Engineer: The target is a phage tail assembly chaperone from Comamonadaceae, with the sequence MAKLTLTAKPTFTVTVQIPVLGGGTEPVRFTFKAKRRSEFSDWLKELTENPGGRKDEEIVQEIASGWELEEAFNEKNIAELNELYPGASRAIVAAYINEYTGAKAGN

The starting nanobody, numbered sequentially, is DVQLVESGGGLVQPGGSLRLSCAASESNLEFYLMAWYRQGPGEQRELVAVIWNERYINYADSVKGRFTISRDNAKNMVYLLMSNLRPEDTAVYYCNRGWSDPWGQGTQVTVSS

Analyst: Every structure and binding outcome here is a computer prediction, not a measurement.

Engineer: What does G98→P, in the binder's CDR3, do?

Analyst: It is predicted to be beneficial and becomes the baseline. Glycine only grazes target L47, T48 and P51. Proline packs against helical T48, and its backbone hydrogen-bonds to target R90. The ring adds nonpolar surface and probably steadies the loop.

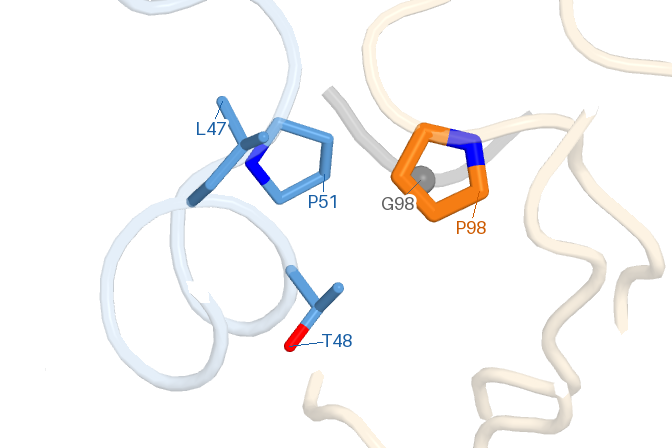
G98→P near target L47, T48 and P51, with the old side chain gray, the new one orange and target residues blue. Here and below, any dashes link polar atoms that lie close in one sampled model; the text follows the consensus of the predictions, so the two can differ.

Engineer: And S100→I, in the same loop?

Analyst: That is expected to reduce affinity, so serine stays. Serine lightly touches target R90, whereas isoleucine lies against target A94 and I97, with the binder docked differently. The new hydrophobic contacts may come at the expense of the earlier arrangement.

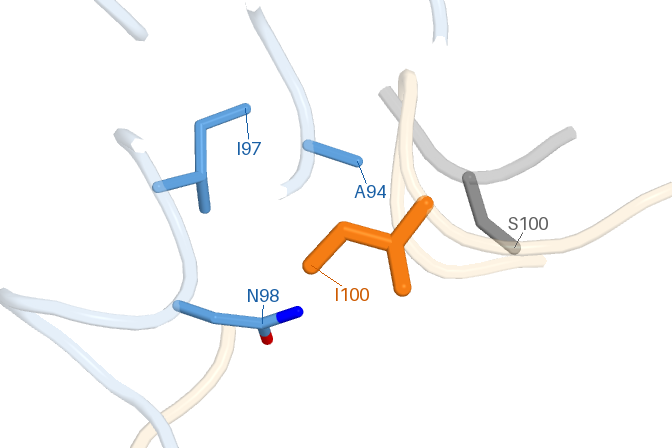
S100→I near target A94, I97 and N98, with the old binder superimposed on the new pose.

Engineer: What about its neighbor, W99→N?

Analyst: The mutation is predicted to be strongly deleterious and is dropped. Tryptophan packs against target L47, D56, I59, R90 and V93 and hydrogen-bonds to D56. Asparagine keeps only I59, and binder P98 loses its bond to R90. A small polar group seems unable to fill this largely hydrophobic site between helices.

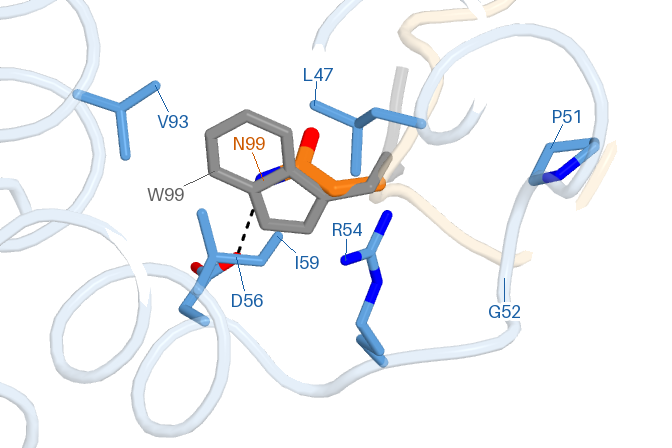
W99→N among target residues including L47, D56, I59 and V93.

Engineer: How does E30→N fare in CDR1?

Analyst: It is predicted to be neutral, and the baseline keeps glutamate. Either side chain just brushes target A105, so the charge appears to matter little here.

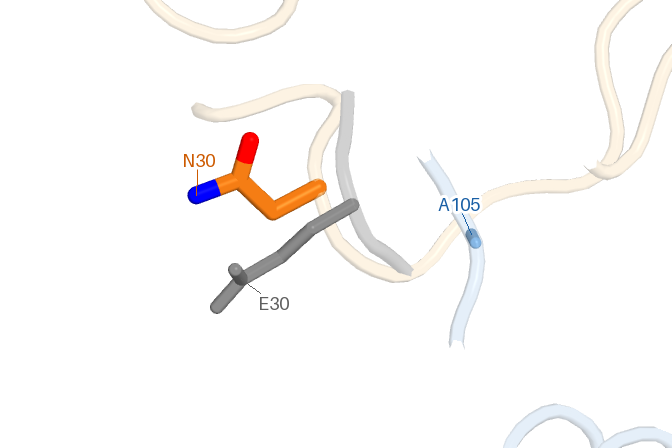
E30→N beside target A105.

Engineer: Suppose the next step is S100→R.

Analyst: That variant is predicted to bind more weakly and is set aside. In place of serine's light touch on target R90, arginine packs against target D56 and forms a salt bridge with it. That gain doesn't explain the result. Since isoleucine also loses, this position may simply prefer a small residue.

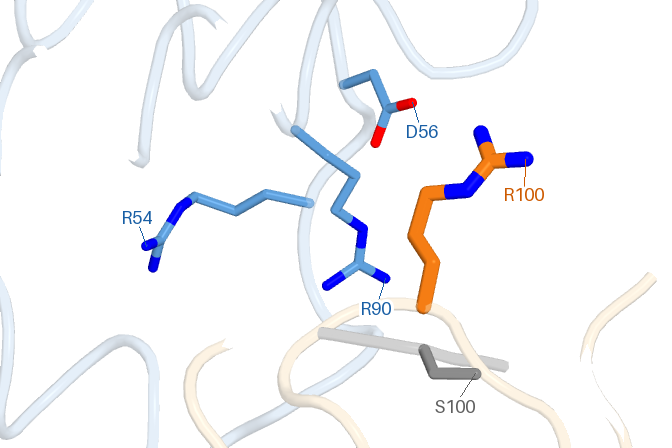
S100→R near target R54, D56 and R90.

Engineer: What happens with Y32→T in CDR1?

Analyst: Predicted affinity is about the same, and tyrosine stays. Its ring rests on target R90, while threonine only skims R90 and A105. Binder R97 now packs against R90, which may make up the difference.

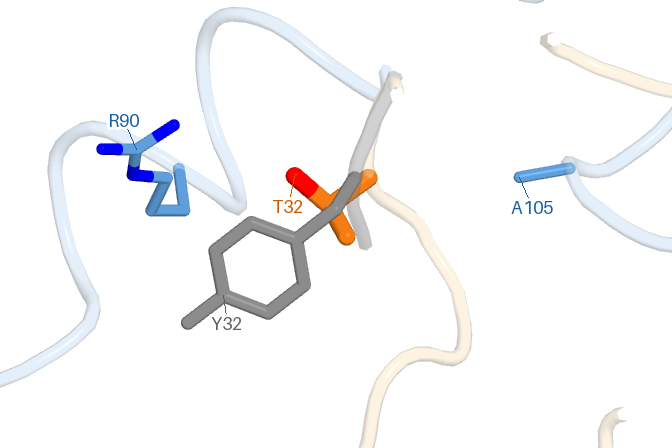
Y32→T near target R90 and A105.

Engineer: Take E30→P and L33→M in CDR1, with R55→Y and Y56→K in CDR2.

Analyst: Together they are computed to be highly unfavorable, and none is kept. In the baseline, L33 packs against target L44 and T48, and Y56 against target L44 and T101; E30 hardly touches the target and R55 has no consistent contact. The variant has no reliable docking. Disturbed packing around L44 is plausible, but no single mutation can be blamed.

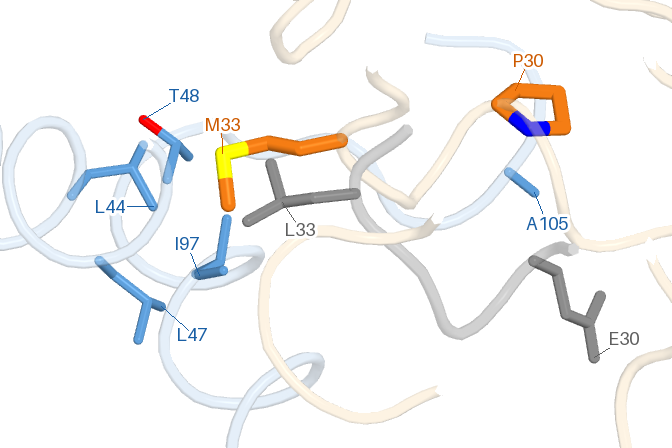
L33→M and E30→P with target L44, L47, T48, I97 and A105.

Engineer: How about F31→W, Y32→M, Y56→R and S100→R?

Analyst: This set is expected to reduce affinity sharply and is discarded. It replaces three aromatics: F31 on target P19, Y32 on target R90, and Y56 on target L44 and T101. No dependable complex emerges, so the new contacts are unknown. S100→R is unfavorable alone, but the others' shares can't be separated.

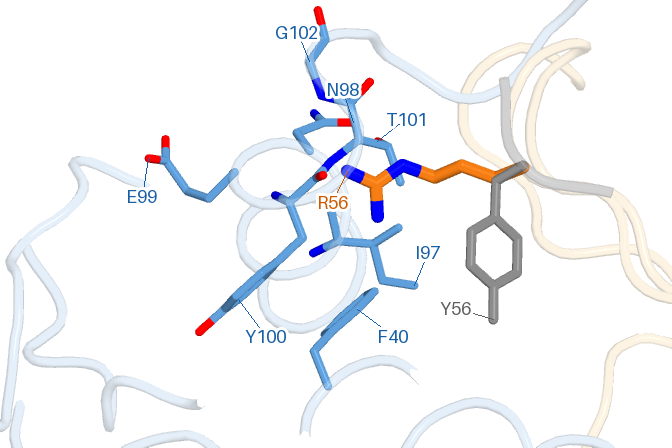
Y56→R near target F40, I97 and T101, with the variant superimposed on the earlier design's pose.

Engineer: And Y32→F, W52→Y, S100→I and D101→G together?

Analyst: Much weaker binding is predicted, so the baseline stands. W52, in CDR2, lies along target A94, I97, T101, K104 and A105, with hydrogen bonds to T101 and the backbones of A103 and G106. Y32 rests on target R90, while binder D101 has no regular partner. The variant's placement is uncertain, and only S100→I has already proved costly alone in the predictions.

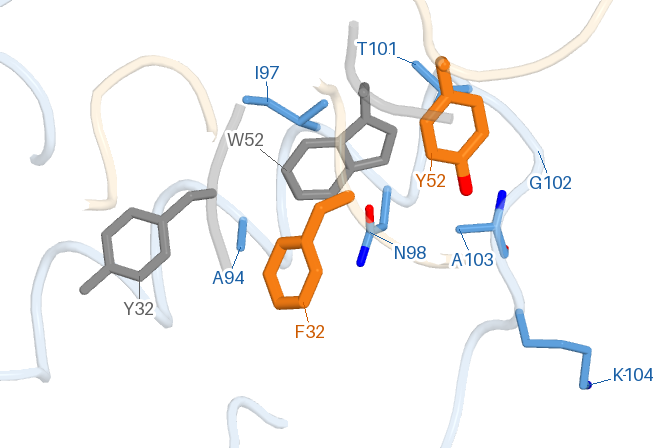
W52→Y and Y32→F with target residues including A94, I97, N98 and T101.

Engineer: What comes of L33→M, Y56→S, W99→F and D101→E?

Analyst: They are predicted to be severely deleterious as a group and are not adopted. Both binder residues on target L44 change, and phenylalanine at 99 lacks the ring NH that tryptophan can offer target D56. These are possible causes only, since the variant finds no trustworthy pose.

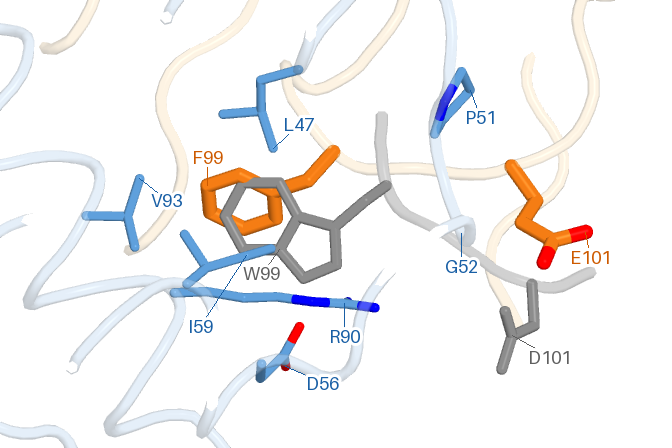
W99→F and D101→E with target residues including L47, D56, I59 and R90.

Engineer: What does Y56→H do by itself?

Analyst: It is computed to be very unfavorable, and tyrosine remains. Tyrosine bridges target L44 and T101, and with the smaller, more polar histidine there is no credible docking. This suggests the position needs tyrosine's broad ring, which fits the poor results of the sets carrying lysine, arginine or serine there.

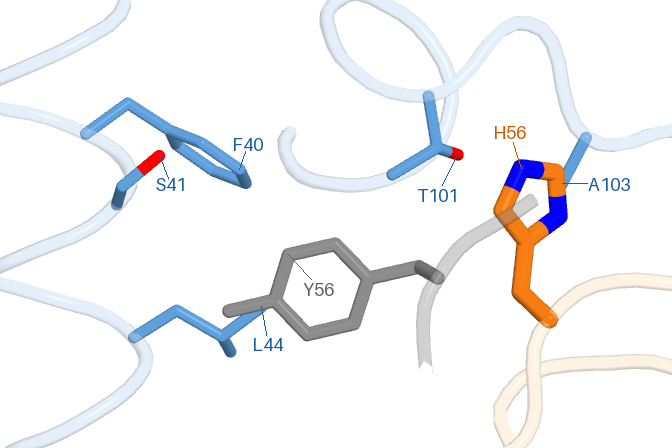
Y56→H near target F40, L44 and T101.

Engineer: And W52→F alone?

Analyst: This one is expected to enhance affinity and joins P98 in the baseline. Phenylalanine gives up tryptophan's hydrogen bonds and its reach toward the target's C-terminal tail. It keeps target A94 and I97 and adds N98. A compact nonpolar ring may sit better on that helix, making those bonds dispensable.

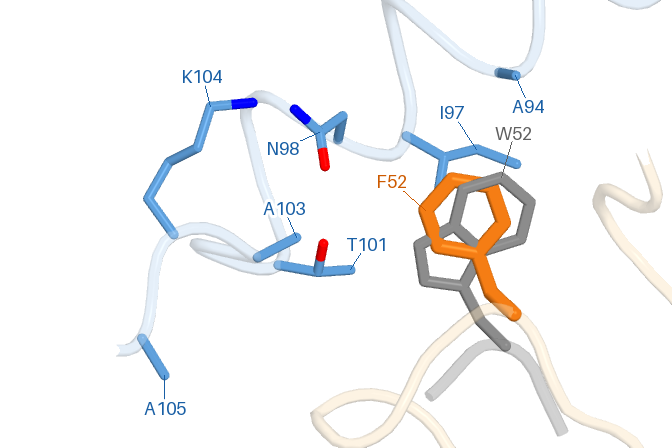
W52→F near target A94, I97, N98, T101 and K104.

Engineer: Now consider L33→E, F52→Y, R55→M and R97→N.

Analyst: The combination is predicted to bind far more weakly and is rejected. It puts a charge where L33 meets target T48, and a hydroxyl on the ring facing target A94 and I97. It also replaces R55, which grazes target T101 to A103, and R97, which leans on target R90. Added polarity at packed sites might be the cost, but without a reliable pose the cause stays open.

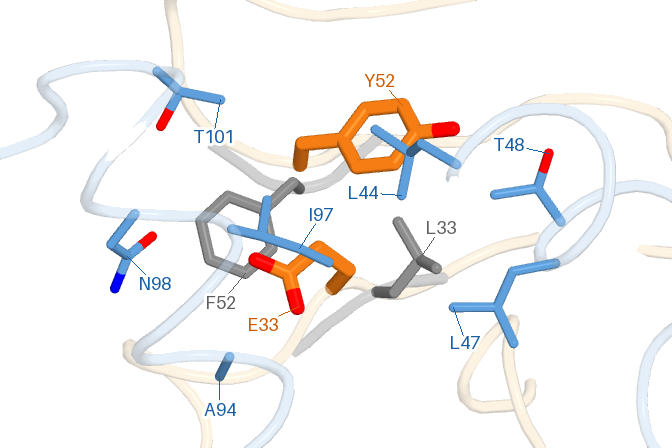
F52→Y and L33→E with target residues including L44, T48, A94 and I97.

Engineer: What about N28→S, E30→K, F52→W and W99→F?

Analyst: A large loss of affinity is expected, so the baseline is unchanged. Positions 28 and 30 make no lasting contact before or after. W52 regains its hydrogen bond to target T101 but lacks the A94 contact. F99 keeps target L47, I59, R90 and V93 and adds S89, yet loses the hydrogen bonds to D56 and the G52 backbone. Binder P98 also loses its bond to R90. Those CDR3 losses could matter, though this step also undoes a favorable mutation at 52.

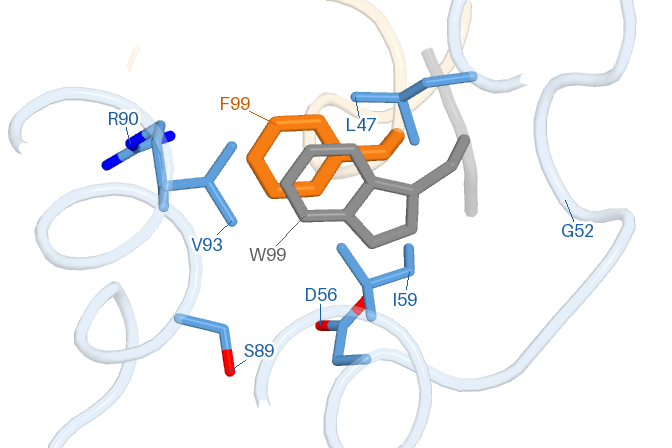
W99→F among target residues including L47, D56, I59, R90 and V93.

Engineer: How does R55→L do on its own?

Analyst: It is computed to be neutral, and arginine stays in the baseline. Arginine skims target T101, G102 and A103, while leucine packs against G102. That small contact at the helix's end appears to add little.

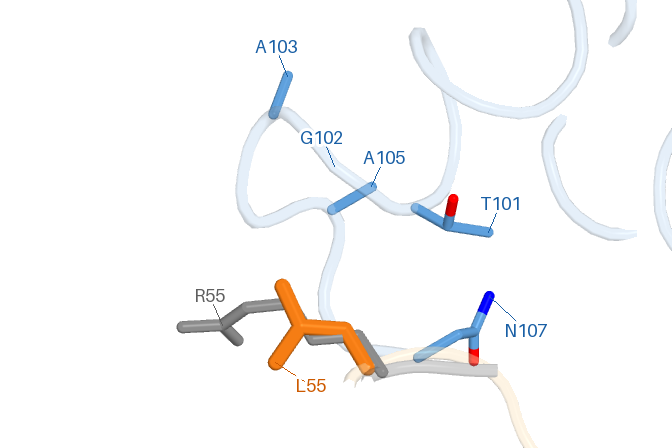
R55→L near target T101, G102 and A103.

Engineer: And L29→F, F31→L, R55→L and R97→S together?

Analyst: This variant is predicted to bind more tightly, and all four are carried forward. F31 has no stable contact in the baseline, but L31 packs against target R90, A91 and A94. L55 settles on target T101 and A103. S97 hydrogen-bonds to target R90, replacing a like-charged neighbor and probably easing repulsion. Position 29 stays out of contact, while binder N28 gains target P19. No one mutation earns the credit, and R55→L alone is neutral.

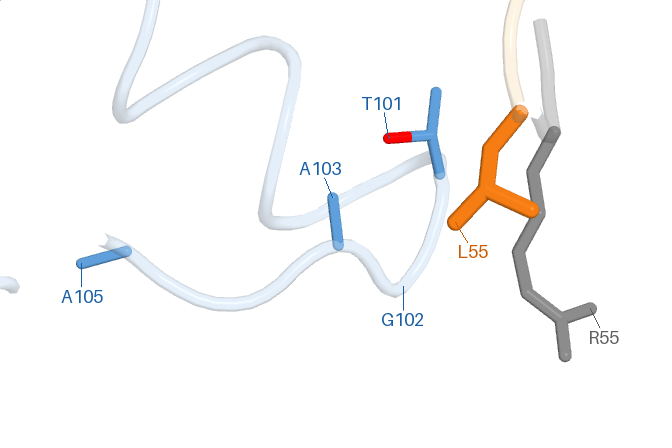
R55→L beside target T101, G102, A103 and A105.

Engineer: Which design is best overall?

Analyst: That last one, combining L29→F, F31→L, W52→F, R55→L, R97→S and G98→P. It has a confidently modelled interface and is predicted to bind far more tightly than the start. Its sequence is DVQLVESGGGLVQPGGSLRLSCAASESNFELYLMAWYRQGPGEQRELVAVIFNELYINYADSVKGRFTISRDNAKNMVYLLMSNLRPEDTAVYYCNSPWSDPWGQGTQVTVSS

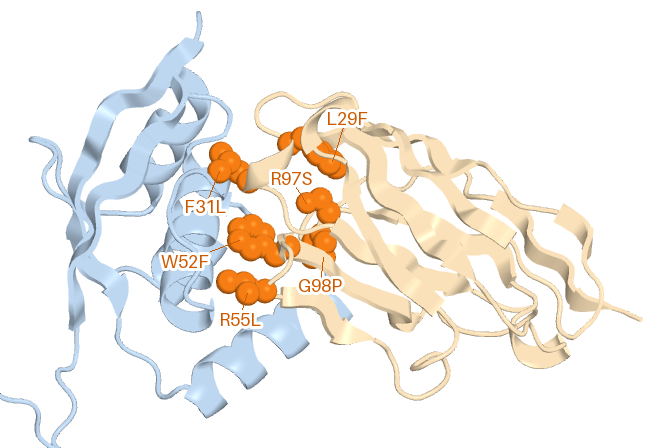
The final complex, with the target pale blue, the binder pale orange and side chains that differ from the start as orange spheres.

Engineer: So what does this target want from a binder?

Analyst: The predictions favor nonpolar packing on its helices, anchored by a few hydrogen bonds. Binder W99 fills the site formed by target L47, I59, R90 and V93 and bonds to D56. Y56 spans target L44 and T101, F52 covers target A94, I97 and N98, and P98 rests on target T48. Around target R90, the best design offers uncharged partners: hydrogen bonds from S97, S100 and the P98 backbone, and packing from L31 and Y32. Binder positions 30, 32 and 55 each tolerate the single substitution tried.

The predictions argue against replacing W99 or Y56, enlarging S100, or restoring tryptophan at 52. A positive charge beside target R90 may also be worth avoiding, though that change is never isolated. An added salt bridge or hydrophobic contact does not by itself improve predicted affinity.